# Fitting a minibinder to a DUF3828 domain-containing protein

The surface this binder covers on its target, a DUF3828 domain-containing protein, is a patchwork of helices and loops. It is rich in acidic side chains, with a few hydrophobic groups and stretches of exposed backbone among them. The binder has 66 residues and meets this surface with three strands, a helix and nearby loops.

Target sequence: MRKLFPLLLLATALHQPLALADCTSSPKPVAEAFYNWYLESFSNEKDPITDDLPHLQQYVTEALIGRIKKQMSSPEGLEEDYFLKTQDYMDEWLTRIKVSEPQVQGTSARESVTLGNTPDTTQIVDLLLVKDKGCWKINEVLATTDQSE

Starting binder: MRKLRIGALMLMPPKDDPERRRQALERLREVVEELRERLPDVPDEWIKVIISEIDGEYVFKVVVEQ

In silico complex, binder last:
Amino acid sequence: MRKLFPLLLLATALHQPLALADCTSSPKPVAEAFYNWYLESFSNEKDPITDDLPHLQQYVTEALIGRIKKQMSSPEGLEEDYFLKTQDYMDEWLTRIKVSEPQVQGTSARESVTLGNTPDTTQIVDLLLVKDKGCWKINEVLATTDQSE
Amino acid sequence: MRKLRIGALMLMPPKDDPERRRQALERLREVVEELRERLPDVPDEWIKVIISEIDGEYVFKVVVEQ
């Protein structure tokens, strides 16, 4: 019995089909859920963009997917992971994800994601999110200029 | 622990465009050579080209994998 509302006195409304409250109210839980899922996929030897595109599309705009595919079709291709902005990742990032408080302006938001907690192994990316049909979605990922190699 | 190194992610051109297909394969070779130069202590057998699929199109991924 799912109880996402104060509806215990009603006939069983058994389900909340999606985490609508999480994606409609703030971009921070969206980014947290995305990077947890993204890195968990790698720990299970799955690459989301090739192995679970429908799930990726729940977090990421169609416009961004199109831009990623365009980069993959270029002569150079994509030379690093788009969402991590690096060629390498660390096992411990899955337990060391930190998302900043978002700066929201209307239907756009910016926030940063820090992966890791030591200078030599930390990656920081900046996210641009947009509210797409009532849900916050990632529309751009940028590397920061003050990351160490 | 450092994991997965991504050297390239590329969509493979279709068979009916053999010149673009040749260019893409040469680019993959260049990426592998660049990885070997950057990572001289990594055994050659850890540098892999993995073939996957997105929406019916083939994807080549060059990785370093123990």

All structures and outcomes here are model predictions, and none comes from an experiment. Every change is made in the binder, and each mutant is built from the running best and compared with it.

## The N-terminal loop

The first mutant is Arg2Leu. In the starting binder, Arg2 rests against the target's Asp88 and Met90 and forms a salt bridge with Asp88. The change is predicted to weaken binding greatly, and the binder can no longer be placed with confidence. Leucine offers a greasy surface but no charge, so the lost salt bridge is a likely cause.

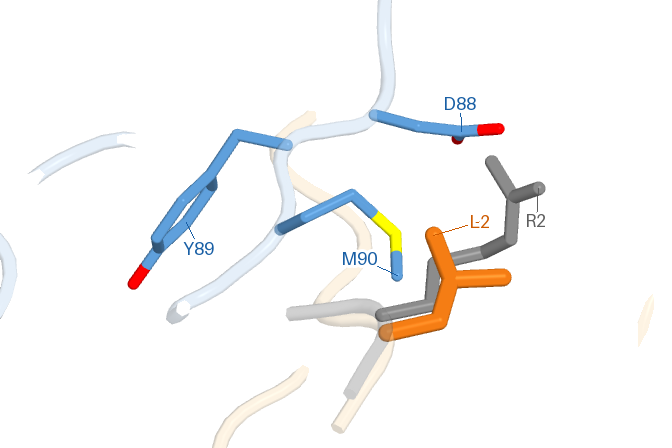
Arg2Leu, with the old side chain in gray, the new one in orange, and the target's Asp88, Tyr89 and Met90 in blue. Only one of the repeated predictions is pictured each time, with dashes for its possible hydrogen bonds; the text follows the consensus of the predictions, so the two can differ.

Arg2Pro replaces the same partner of the target's Asp88 with a rigid ring. It is predicted to destabilize the complex severely, again leaving no reliable pose. Proline and leucine differ in shape but are both neutral, which points to charge as the common loss.

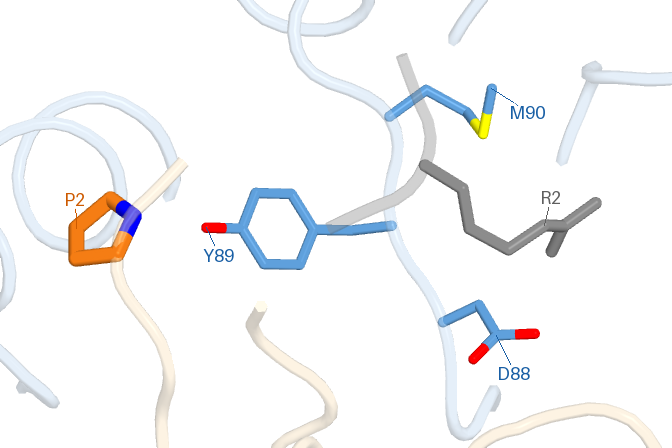
Arg2Pro laid onto the earlier design's pose, beside the target's Asp88, Tyr89 and Met90.

## The first strand, the helix and neighboring loops

Met10Val alters a first-strand residue that only grazes the target's Met72, Pro75, Glu76 and Gly77. This mutant is predicted to strengthen binding and becomes the running best. Val10 lies against the target's Met72 and makes a backbone hydrogen bond with its Leu78. The binder's Met12 also engages the target's Lys69 and Met72, while its own Ile6 and Leu9 give up some packing. Beta-branched valine favors an extended backbone, and may settle the strand into a better alignment.

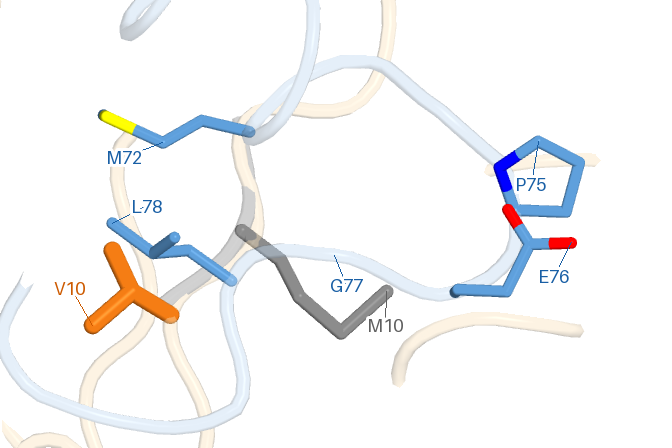
Met10Val with the target's Met72 and the stretch from Pro75 to Leu78.

Val32Ile enlarges a helix residue that has no steady contact with the target. The prediction is weaker binding. Ile32 makes no lasting contact either, but the binder's Leu9 displaces Val10 as the partner of the target's Met72 and Leu78. The added bulk may act indirectly, shifting the strand through the binder's own packing.

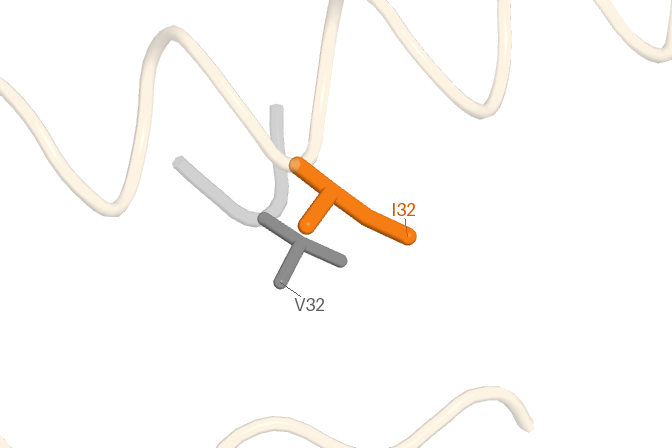
Val32Ile, with no target residue near enough to draw.

Arg2Ala/Arg38His replaces two arginines, one paired with the target's Asp88 and the other, on the helix, hydrogen-bonded to the target's Gln87. Together the changes are predicted to weaken binding sharply, and no dependable pose emerges. This fits the earlier results at position 2, though the two effects cannot be separated.

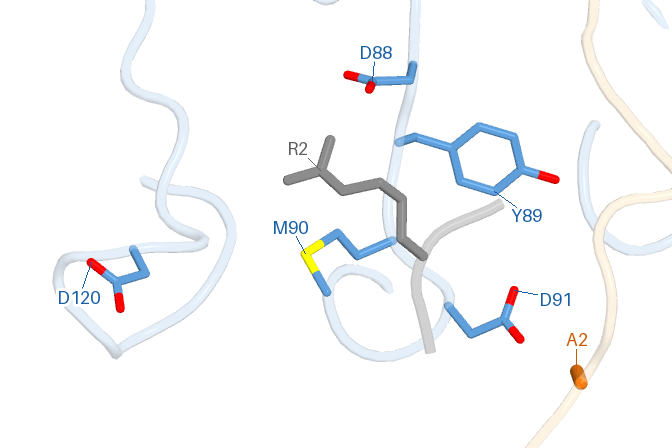
Arg2Ala laid onto the earlier design's pose, near the target's Asp88, Tyr89, Met90 and Asp91.

Met12Phe lies in the loop after the first strand. Met12 touches the target's Lys69 and Met72, and its backbone hydrogen-bonds to Met72 and Ser73. The change is predicted to destabilize the complex. Phe12 holds no steady contact, and the binder's Leu9 again takes over from Val10. A flexible methionine probably fits where a stiff ring cannot.

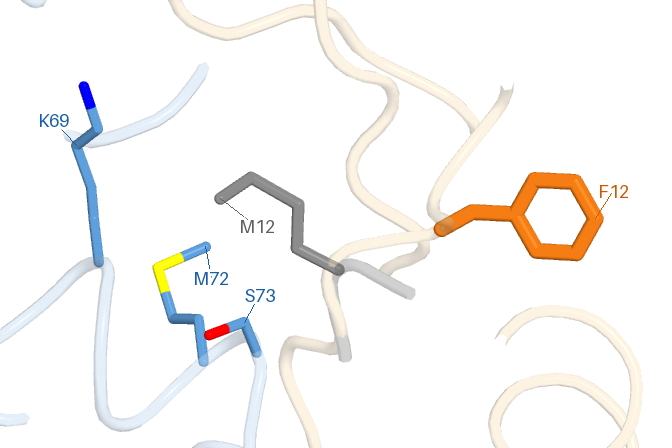
Met12Phe beside the target's Lys69, Met72 and Ser73.

## Side chains on the strands

Ile54Val trims a second-strand residue that sits against the target's Ile49 and Thr50. Although only one carbon is removed, binding is predicted to weaken greatly, and the binder's placement becomes uncertain. Valine may be too short to reach across the interface here.

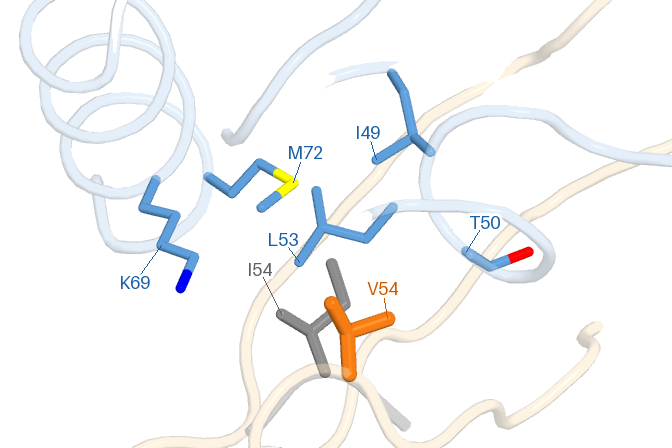
Ile54Val among the target's Ile49, Thr50, Leu53, Lys69 and Met72.

Arg5Asn shortens a first-strand arginine that leans on the target's Phe42 and Tyr89 and forms a salt bridge with its Asp81. This is predicted to weaken binding. Asn5 merely brushes the target's Gln87 and Asp88, and the binder's Val59 loses touch with the target's Met72. Arginine can lie along aromatic rings while offering a charge, and asparagine probably lacks the reach to stand in for it.

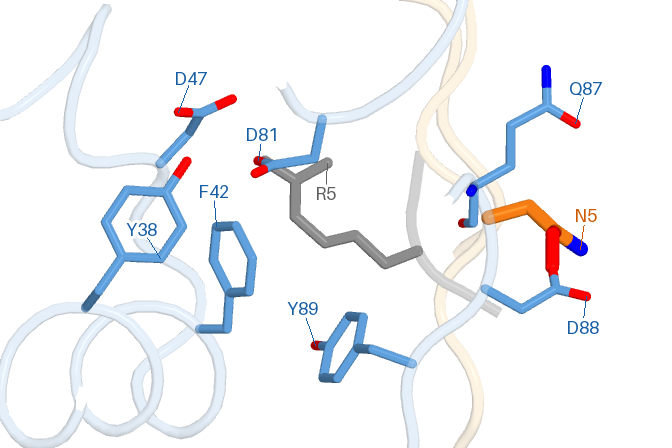
Arg5Asn with target residues including Phe42, Asp81, Gln87, Asp88 and Tyr89.

## The arginines of the helix

Arg38Ala removes the side chain that hydrogen-bonds to the target's Gln87. The complex is predicted to be strongly destabilized, with no trustworthy pose. Alanine's methyl group cannot make that bond, which suggests that Arg38 helps tether this end of the helix.

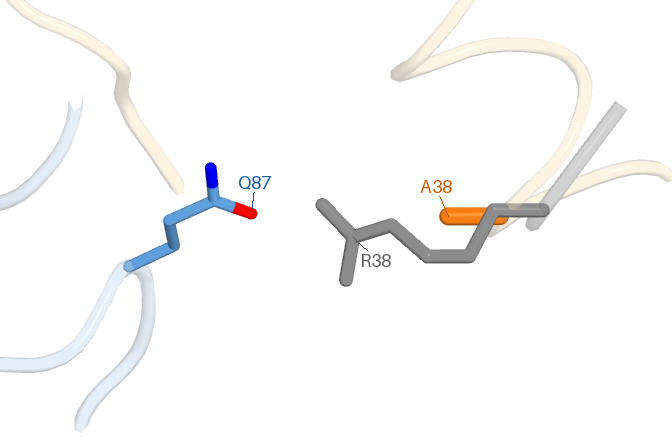
Arg38Ala laid onto the earlier design's pose, near the target's Gln87.

In Arg27Leu, the original residue forms a salt bridge with the target's Glu79. Much weaker binding is predicted, and the mutant finds no clear position on the target. Leucine suits a helix, so the likelier problem is that it offers nothing to an acidic loop.

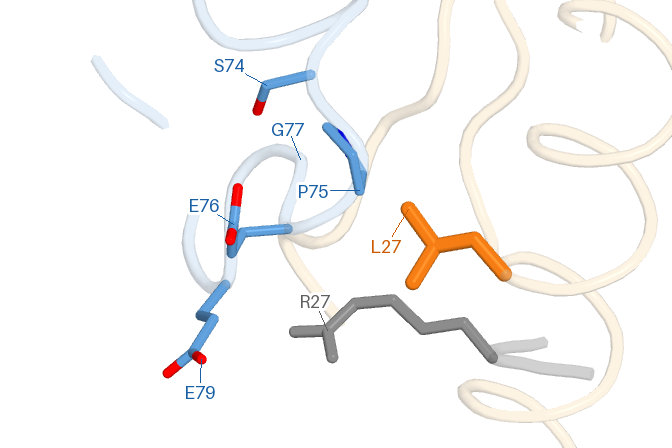
Arg27Leu facing the target's Pro75, Glu76, Gly77 and Glu79.

Arg20Ser changes a residue that only skims the target's Ser73, Ser74 and Pro75. Even so, it is predicted to weaken binding greatly and leaves the pose unresolved. Such faint contacts do not explain the result, although longer-range attraction to the acidic surface may contribute.

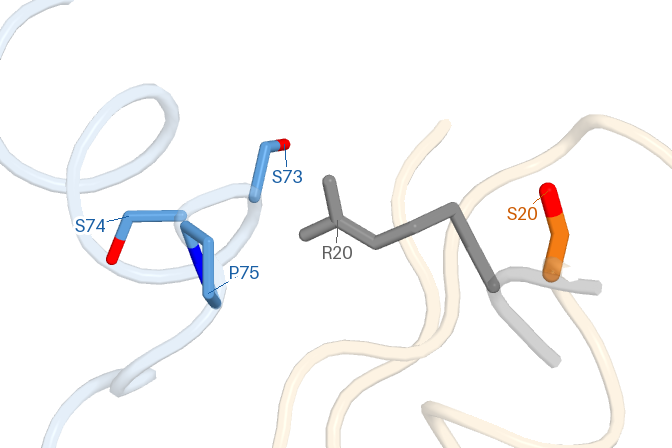
Arg20Ser laid onto the earlier design's pose, near the target's Ser73, Ser74 and Pro75.

## Across the strands and their loops

Leu39Phe/Ile54Leu combines a change at a loop residue lacking steady target contact with one at the isoleucine that meets the target's Ile49 and Thr50. The pair is predicted to strengthen binding greatly, and both join Met10Val in the running best. Phe39 still has no steady partner on the target, while Leu54 now rests on the target's Lys69.

Farther away, the binder's Arg5 and Gly7 gain backbone hydrogen bonds to the target's Tyr89 and Gln87, respectively. Its Ile6 settles against that glutamine, and its Arg2 comes away from the target's Asp88. The binder seems to reseat with better pairing along its first strand. Leucine keeps the bulk that valine lacked at position 54, but neither change is tested alone, so neither can take the credit.

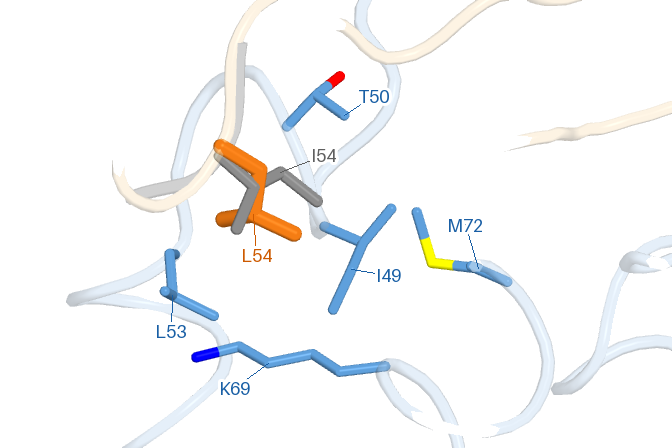
Ile54Leu among the target's Ile49, Thr50, Leu53, Lys69 and Met72.

Next comes Arg2Asn/Arg5Phe. In the running best, Arg2 touches the target's Met90, while Arg5 lies against the target's Tyr89 and pairs with its backbone. A large destabilization of the complex is predicted. Both new residues keep the packing, but the backbone bond disappears, as does the packing of the binder's Lys61 against the target's Thr50. Removing two positive charges near an acidic surface is a plausible cause, with each one's share unknown.

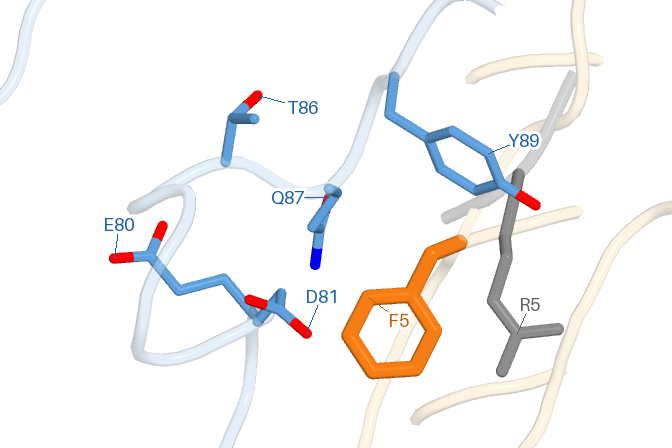
Arg5Phe, with the old binder laid onto the new pose, near the target's Glu80, Asp81, Gln87 and Tyr89.

Ser52Leu enlarges a second-strand residue that touches the target's Thr50. It is predicted to weaken binding severely, and no convincing pose remains. The two surfaces probably approach too closely here to admit a leucine.

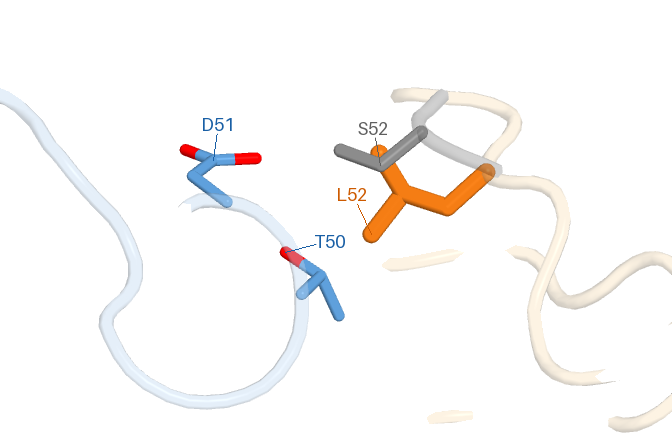
Ser52Leu beside the target's Thr50 and Asp51.

## The middle of the first strand

Gly7Val adds a side chain where the binder has only a backbone hydrogen bond to the target's Gln87. The change is predicted to stabilize the complex and is carried into the running best. Val7 keeps that bond and reaches the target's Phe42, while the binder's Glu65 gains contact with the target's Glu45. Valine likely helps by covering part of the aromatic ring and by stiffening a strand that glycine leaves flexible.

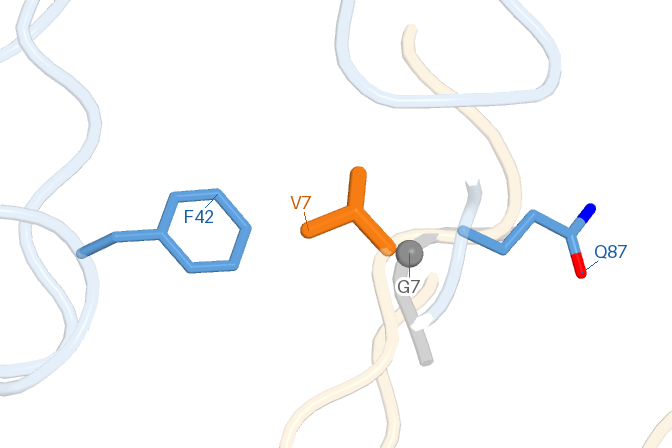
Gly7Val with the target's Phe42 and Gln87.

Ala8Lys lengthens the next residue, which has only glancing contact with the target's Leu78, Glu79, Glu80 and Gln87. Binding is predicted to weaken. Lys8 lies against Gln87 and hydrogen-bonds to it, but the binder's Arg38 loses its own bond to that glutamine. The lysine appears to compete for an existing partner, so adding positive charge does not automatically help on an acidic target.

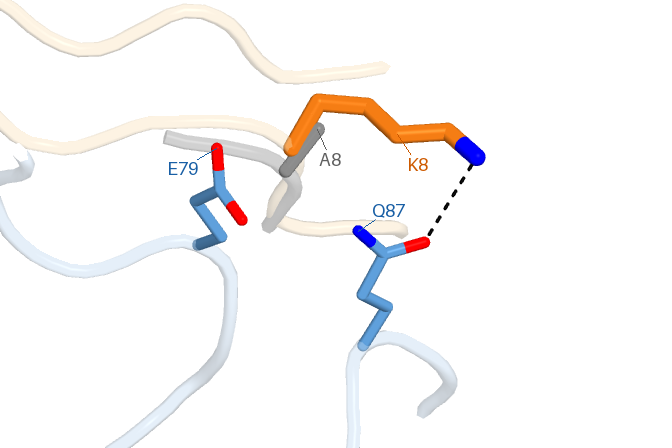
Ala8Lys near the target's Glu79 and Gln87.

## Charges around the rim

Lys3Glu reverses the charge of a loop residue that forms a salt bridge with the target's Glu45 and a backbone hydrogen bond to its Asp91. Predicted binding is essentially unchanged, and the running best keeps Lys3. Glu3 sits near the like charge of Asp91, but the binder's Arg5 gains a salt bridge to that aspartate. This may offset both the repulsion and the contacts lost by the binder's Val7 and Arg27.

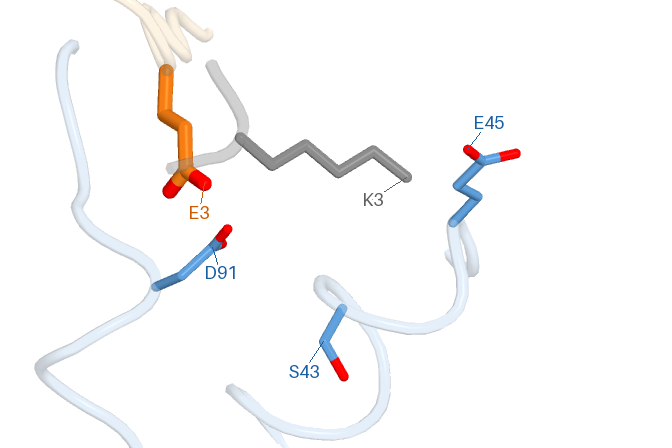
Lys3Glu with the target's Ser43, Glu45 and Asp91.

Arg20Met/Glu53Asn alters the helix and the second strand. Arg20 now hydrogen-bonds to the backbone of the target's Ser73 and rests on its Pro75, while Glu53 scarcely meets the target's Thr50. The mutant is predicted to destabilize the complex greatly. Met20 has no steady contact, Asn53 stays marginal, and the binder's Val7 and Glu65 lose their packing against the target. Given the Arg20Ser result, the missing arginine is the likelier cause, though Glu53Asn may contribute.

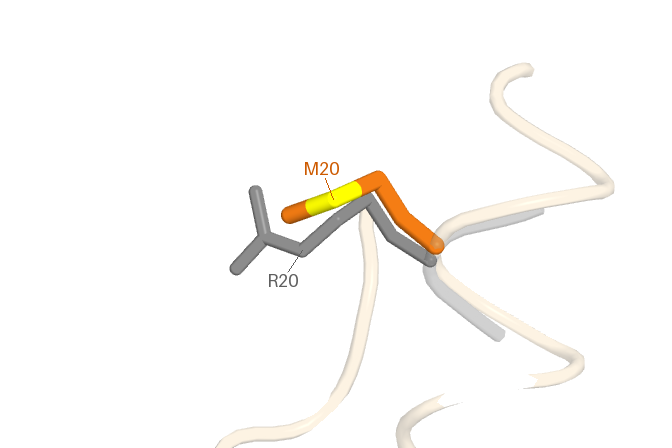
Arg20Met, with the old binder laid onto the new pose and no target residue near enough to draw.

## The interface as a whole

The best design overall is Gly7Val/Met10Val/Leu39Phe/Ile54Leu. It is predicted to bind far more strongly than the starting binder, and its interface is modelled with confidence.

Final binder: MRKLRIVALVLMPPKDDPERRRQALERLREVVEELRERFPDVPDEWIKVIISELDGEYVFKVVVEQ

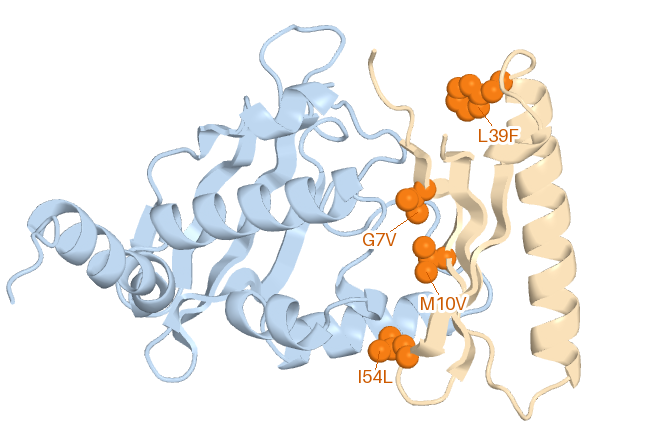
The final complex, with the target in pale blue, the binder in pale orange and the side chains that differ from the start as orange spheres.

The predictions favor a binder whose first strand and following loop pair with the target's backbone. Binder positions 5, 7, 10 and 12 bond to the target's Tyr89, Gln87, Leu78 and Met72, respectively. Valine suits positions 7 and 10, where it covers the target's Phe42 and Met72, and flexible methionine suits position 12. On the second strand, the favored design keeps a small serine at 52 and has leucine at 54, the latter tested only alongside phenylalanine at 39.

Around these contacts, the predictions favor arginine at binder positions 5, 20, 27 and 38, where its length and charge suit the target's aromatic rings, backbone oxygens and acids such as Glu79 and Asp88. Arginine is also preferred at position 2, although its contacts fade as the binder reseats, whereas position 3 tolerates a charge reversal. The changes to avoid, by these predictions, are neutral replacements for those arginines, bulkier residues at 12, 32 or 52, a shorter one at 54, and a lysine at 8 that competes for the target's Gln87.